Engineer: The target is the putative catalytic core domain-containing NTP pyrophosphohydrolase MazG from Eubacteriales: MELVQVYDQYKNINKTLEAFLEKYIETEETMSAQSLQEIFQDTQGGIEKLLNDAAEVQVDCEHENDLKDLKYLMTDTLFLLMDLSNFCAHNEMGRCKMRAINYLGKRKRVEVFGQ

The starting nanobody, our first reference, is: EVQLVESGGGVVQPGGSLRLSCAASGFSLMLRSMYWYRQAAGIERELIARIRVNGTINYVDSVKGRFTISRDNSENTMYLQMNSLRAEDTGLYYCAKKELVYDKTGDNLIWGQGTLVTVSS

Predicted structure:
Amino acid sequence: MELVQVYDQYKNINKTLEAFLEKYIETEETMSAQSLQEIFQDTQGGIEKLLNDAAEVQVDCEHENDLKDLKYLMTDTLFLLMDLSNFCAHNEMGRCKMRAINYLGKRKRVEVFGQ
Amino acid sequence: EVQLVESGGGVVQPGGSLRLSCAASGFSLMLRSMYWYRQAAGIERELIARIRVNGTINYVDSVKGRFTISRDNSENTMYLQMNSLRAEDTGLYYCAKKELVYDKTGDNLIWGQGTLVTVSS
């Protein structure tokens, strides 16, 4: 699998995830903790697969930093999903929402500068 | 846009076999959990099989040992191999995935149109 393909698949997942989280934090009557956990765990599985695919990507020296940056972004998303799943599993829903808010805030800042 | 198209249904005698296909577009089915449901006349759809991203597979007891779920990444297609078919397997078969769209009910399934399986002597 090539670098561009891994990046495009990650970008699609993360864009969809961010839209999901925006609705989640704005909604007063939320999905159950179990339903949220299942969605976060399923999405976590997809990111884990993409990280495994990225480990097999071969790039020239000039693109090594691009691959490193992609792996960083995917790892950041993975840790988000692990935290969200864990908070849902322990019914720590206030922490779950705060973690999501902080992730979205960080990604909006990156979007402004790095677009 | 996300689409699921089932195929492979037909009429078969008891003890026969069919292979159903679920062609996916608009997403990679290797990156999402995928589901098979069936619906008999007058009954609500029931989950019969699931395959998770990591390859973990679950079946309901009534199909264990007879049905096999699989995926083909190159064709972006999921399959359901159905062996030793029985009259009670008659119904409309759907593939599904959960949509990553917020729905407070928690049941965000995307389905195809279904493919009809008829098991009759």

Where do they meet?

Analyst: The site is mostly helical. It includes a nonpolar patch around target F20 and Y24, the acidic E38 and D42, a stretch at G45 and G46, and a loop carrying E29, T30 and M31. All structures and effects here are a model's predictions, plausible but unverified by experiment.

Engineer: In CDR3, binder Y102 lies against target F20, K23, Y24, T27, T30 and M31, and hydrogen-bonds to the M31 backbone. What does Y102M do?

Analyst: Computed binding goes down sharply, and the nanobody has no reliable placement. A flexible methionine probably cannot replace the broad face of a ring.

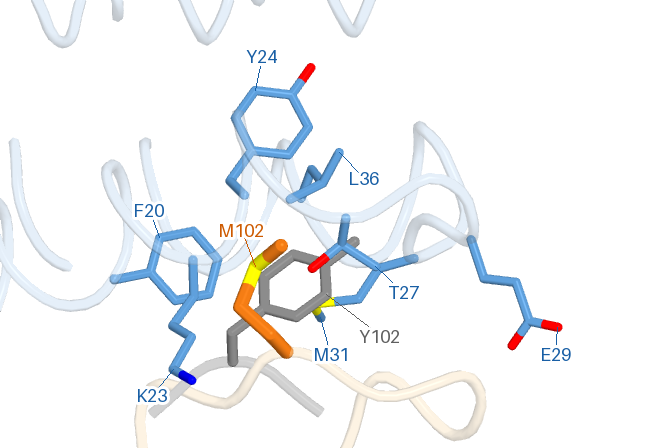
Y102M near target F20, Y24 and M31, with the old side chain gray, the new one orange and target residues blue. These views use one predicted model apiece and draw its polar contacts as dashes; the text goes by what most predictions agree on, which may be fewer bonds.

Engineer: Binder V53, in CDR2, rests on target G45. How about V53I?

Analyst: It is computed to be strongly unfavorable. No dependable pose emerges, but the helix may be too close here to admit an extra carbon.

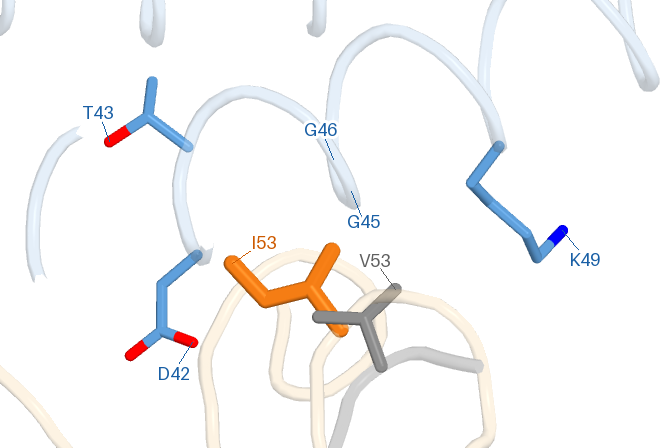
V53I beside target G45, G46 and K49.

Engineer: And V53S, at that same contact with target G45?

Analyst: Computed binding is about level. Serine still touches G45, suggesting that this spot tolerates a smaller side chain more easily than a larger one. The reference keeps valine.

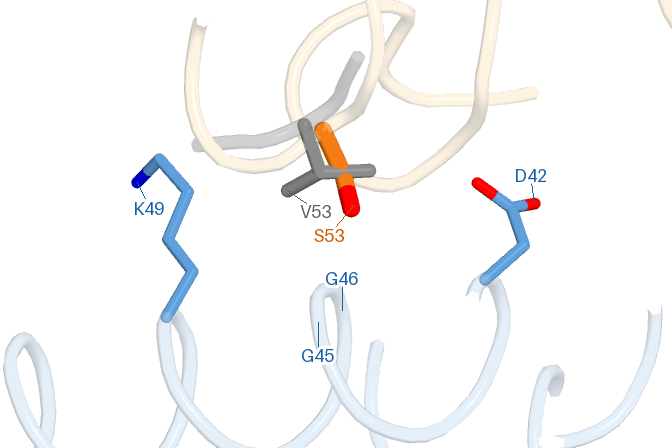
V53S beside target G45, G46 and K49.

Engineer: What if Y102T replaces the ring lying on target F20 and Y24?

Analyst: Computed binding goes far down, leaving the pose uncertain. Threonine has a hydroxyl too, but is probably too short to span the patch.

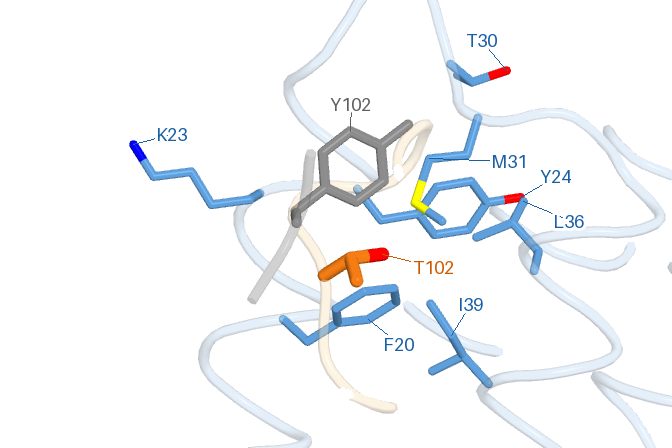
Y102T laid onto the reference pose, with target F20, Y24 and M31.

Engineer: In CDR1, binder R32 forms a salt bridge with target D42. What follows from R32L?

Analyst: Little change in computed binding, so arginine stays. Leucine makes no lasting contact, and binder S33 loses its backbone hydrogen bond to target D42, as does binder K98 its bridge to target E38. However, binder R50 and R52 now pair with target E38 and D42 respectively, and binder L31 reaches target I13, which may compensate.

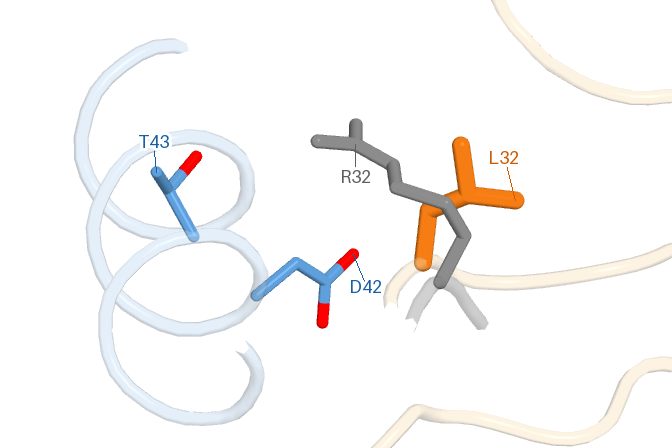
R32L near target D42 and T43.

Engineer: Binder L31 nestles among target Q9, G46, K49 and L50. How does L31H fare?

Analyst: The mutation is computed to be unfavorable, with no trustworthy pose. Polar histidine likely suits this packing site less well than leucine.

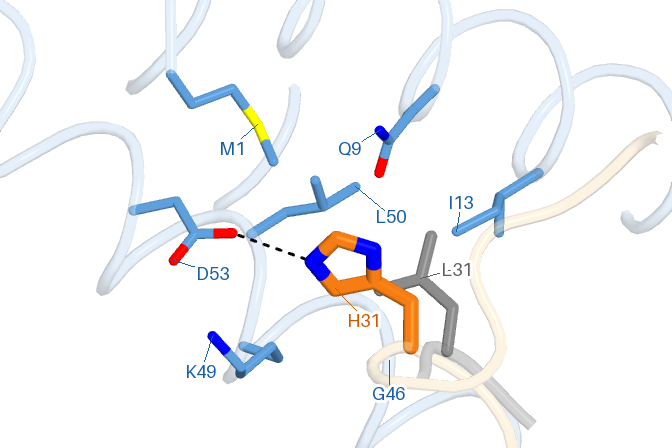
L31H among target Q9, G46, K49 and L50.

Engineer: L100V shortens a CDR3 residue touching target T16, L17 and F20. Does that matter?

Analyst: Computed binding holds roughly steady, and the reference stands. Valine retains target T16 and F20 but loses L17, while binder L31 picks up target I13. Leucine's full reach seems dispensable.

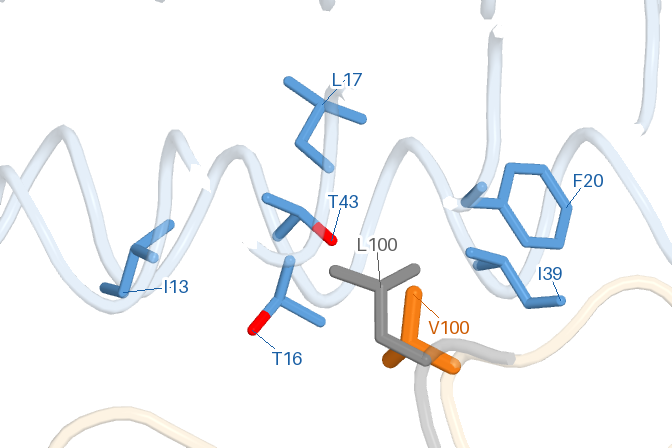
L100V near target T16, L17 and F20.

Engineer: Y102F removes the hydroxyl that bonds to the target's M31 backbone. What happens?

Analyst: Computed binding is essentially unchanged. Phenylalanine loses that bond but keeps the same packing partners, so the ring appears to be what counts. Tyrosine remains in the reference.

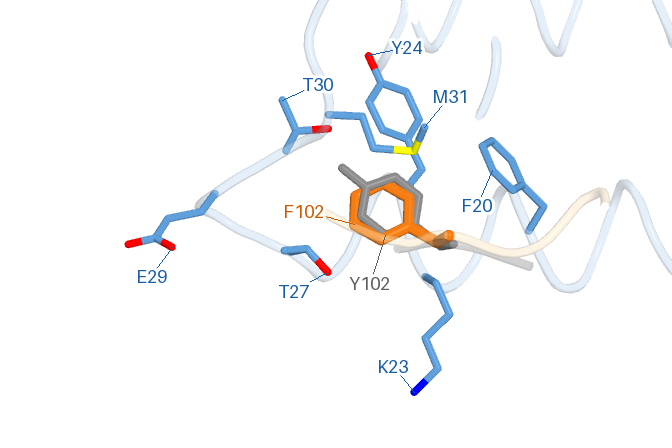
Y102F against target F20, K23, Y24 and M31.

Engineer: Binder K104, in CDR3, makes a salt bridge with target E29. What about K104P?

Analyst: Computed binding goes up, and this design becomes the reference. Proline sits against target E29, T30 and M31. A close fit to that loop, perhaps with a stiffer CDR3, seems worth more than the charge pair.

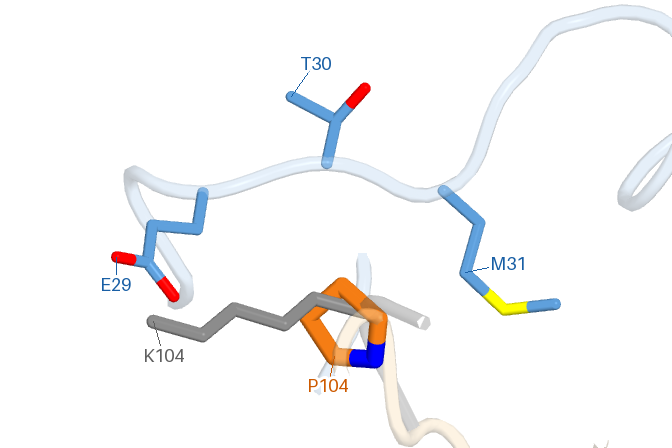
K104P beside target E29, T30 and M31.

Engineer: Binder Y102 still covers the patch at target F20 and Y24, and now bonds to the backbones of target E29 and M31. And Y102I?

Analyst: That is computed to be highly unfavorable, and no clear pose results. Being hydrophobic is apparently insufficient, since branched isoleucine lacks the flat surface that tyrosine and phenylalanine share.

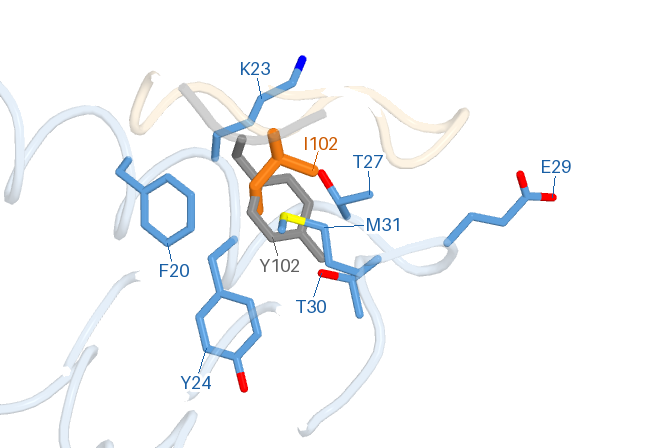
Y102I near target F20, Y24, E29 and M31.

Engineer: P104D puts an acid where proline meets target E29, T30 and M31. How does it compare?

Analyst: Computed binding goes down steeply. Aspartate holds no stable contact. It gives up proline's packing and may also be repelled by target E29.

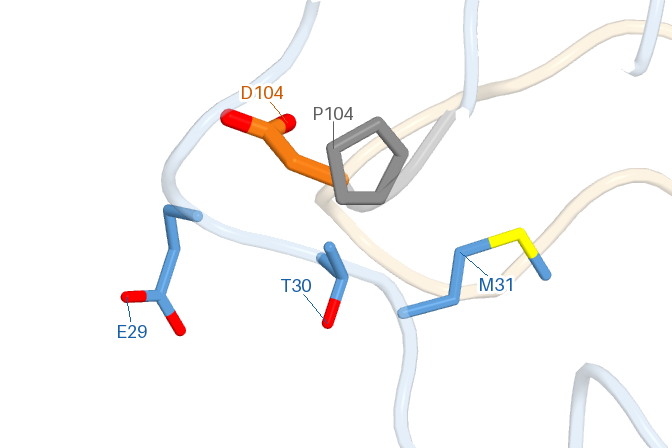
P104D near target E29, T30 and M31.

Engineer: Binder E99, in CDR3, only grazes target I39. What does E99D do?

Analyst: It is computed to be favorable and joins K104P in the reference. Aspartate also just brushes I39, while binder M30 loses contact with target K49, and binder L100 with target L17. The contacts do not explain the gain.

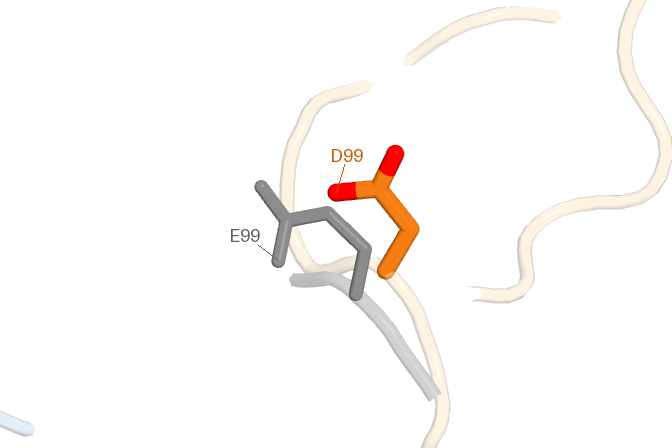
E99D, with no target residue close enough to be drawn.

Engineer: In this reference, binder R32 has only marginal contact with target I13 and D42. What about R32G?

Analyst: Computed binding goes down a long way, with no settled pose. Since leucine is tolerated in the starting design, the cause may be glycine loosening CDR1 more than the missing charge.

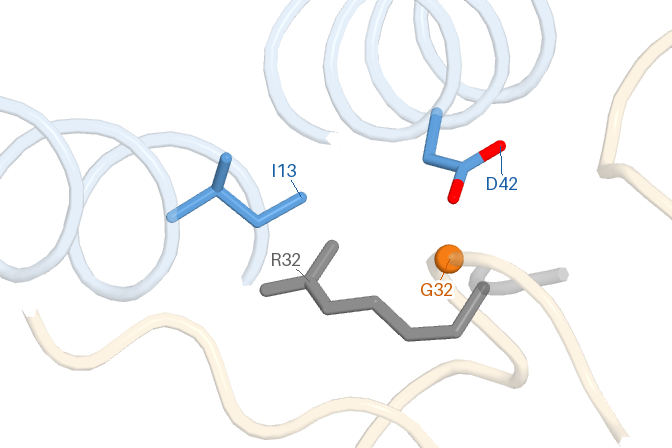
R32G near target I13 and D42.

Engineer: Binder S33, in CDR1, hydrogen-bonds to target D42 through both backbone and side chain. What comes of S33F?

Analyst: Computed binding goes up greatly, and the reference becomes S33F+E99D+K104P. Phenylalanine keeps the backbone bond and lies across target Q41 and D42, while binder K98 also gains packing against D42. The added buried surface probably outweighs the lost hydroxyl bond.

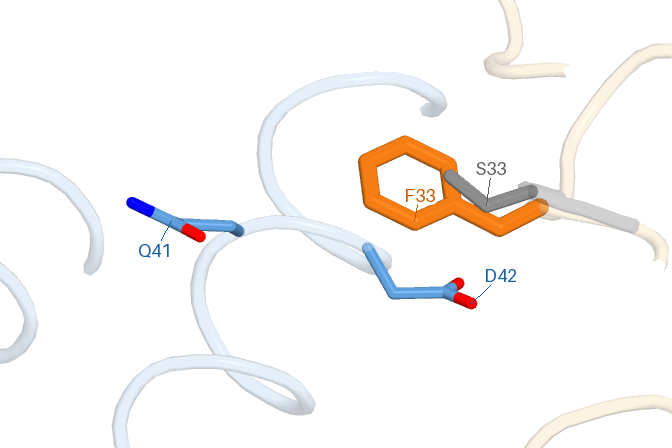
S33F beside target Q41 and D42.

Engineer: Binder K98, in CDR3, pairs with target E38 and leans on I39 and D42. How does K98N do?

Analyst: It is computed to be very unfavorable, without a convincing pose. Short, neutral asparagine presumably supplies neither the reach nor the charge that suits this acidic stretch.

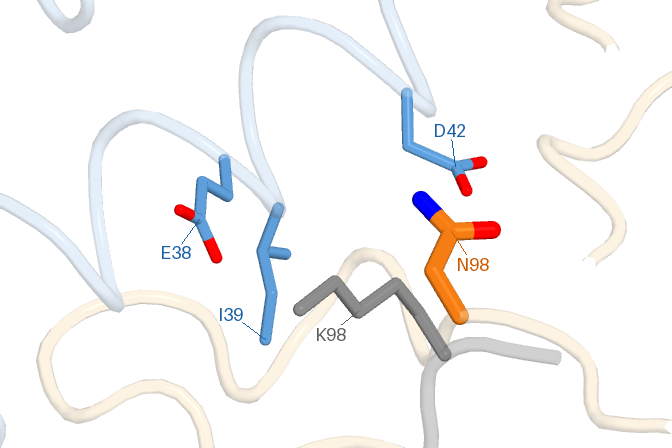
K98N laid onto the reference pose, with target E38, I39 and D42.

Engineer: F33L swaps the ring over target Q41 and D42 for an aliphatic chain. What is the effect?

Analyst: Computed binding goes down heavily. Leucine keeps only the backbone bond to target D42, which also loses its salt bridge with binder R32 and its packing with binder K98. The ring may both cover the helix and support those neighbors.

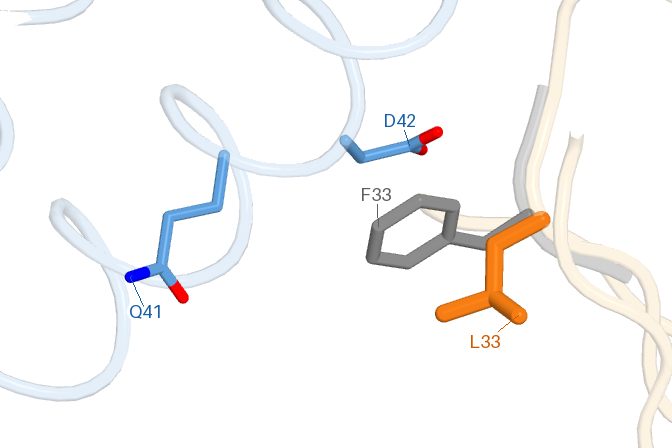
F33L beside target Q41 and D42.

Engineer: In the current reference, binder R32 bridges to target D42 and hydrogen-bonds to target T43. And R32N?

Analyst: This design is computed to be strongly unfavorable, and its placement is unreliable. Asparagine cannot form the salt bridge and may fall short of T43. Leucine's tolerance in the starting design suggests that the cost depends on the replacement or the surrounding sequence.

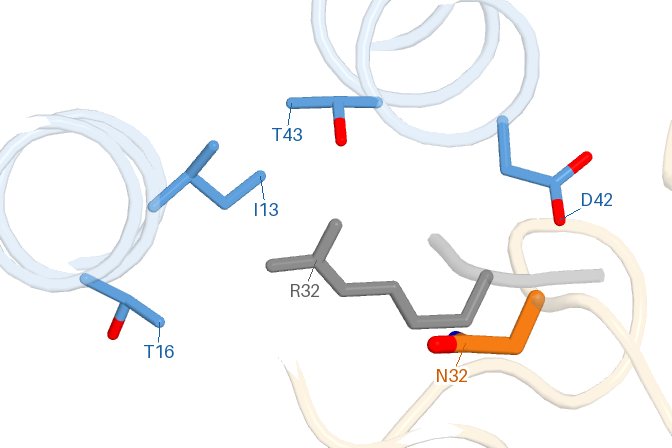
R32N near target D42 and T43.

Engineer: P104H puts a different ring where proline contacts target E29, T30 and M31. What results?

Analyst: Computed binding goes far down. Histidine finds no steady partner and the pose shifts. Binder K98 loses its packing with target D42, and binder Y102 its bond to the target's E29 backbone. Proline's compact, constrained shape likely helps seat CDR3.

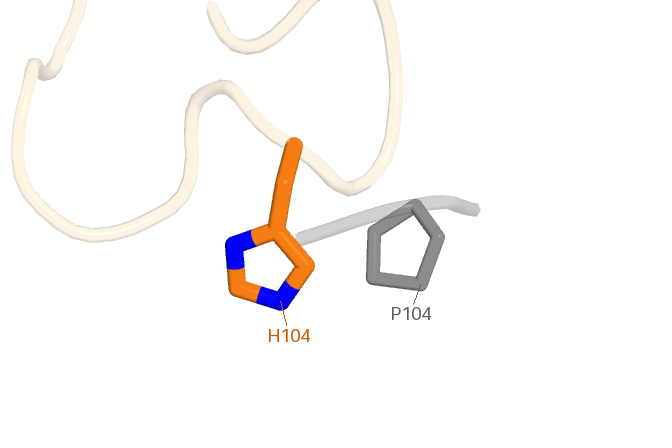
P104H with the old binder laid onto the new pose, and no target residue close enough to be drawn.

Engineer: Which design ranks highest overall?

Analyst: S33F+E99D+K104P, with computed binding far above the start and a confidently predicted interface. Its sequence is: EVQLVESGGGVVQPGGSLRLSCAASGFSLMLRFMYWYRQAAGIERELIARIRVNGTINYVDSVKGRFTISRDNSENTMYLQMNSLRAEDTGLYYCAKKDLVYDPTGDNLIWGQGTLVTVSS

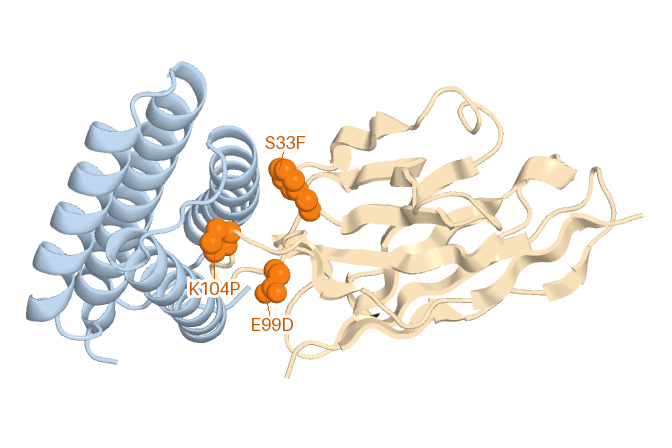
The whole final complex, with the target pale blue, the binder pale orange and the side chains of S33F+E99D+K104P as orange spheres.

Engineer: So what does this target want from a binder?

Analyst: The predictions favor two aromatic anchors on the binder: phenylalanine at 33 over target Q41 and D42, and tyrosine or phenylalanine at 102 on the patch around target F20 and Y24. They favor positive partners for target E38 and D42, supplied by binder K98 and R32, and proline at binder 104 against the target loop. Elsewhere on the binder, they favor leucine at 31, a small residue at 53, leucine or valine at 100, and, for unclear reasons, aspartate over glutamate at 99.

They argue against replacing either binder anchor with a nonaromatic residue, and against histidine at 31, glycine or asparagine at 32, isoleucine at 53, asparagine at 98, and aspartate or histidine at 104.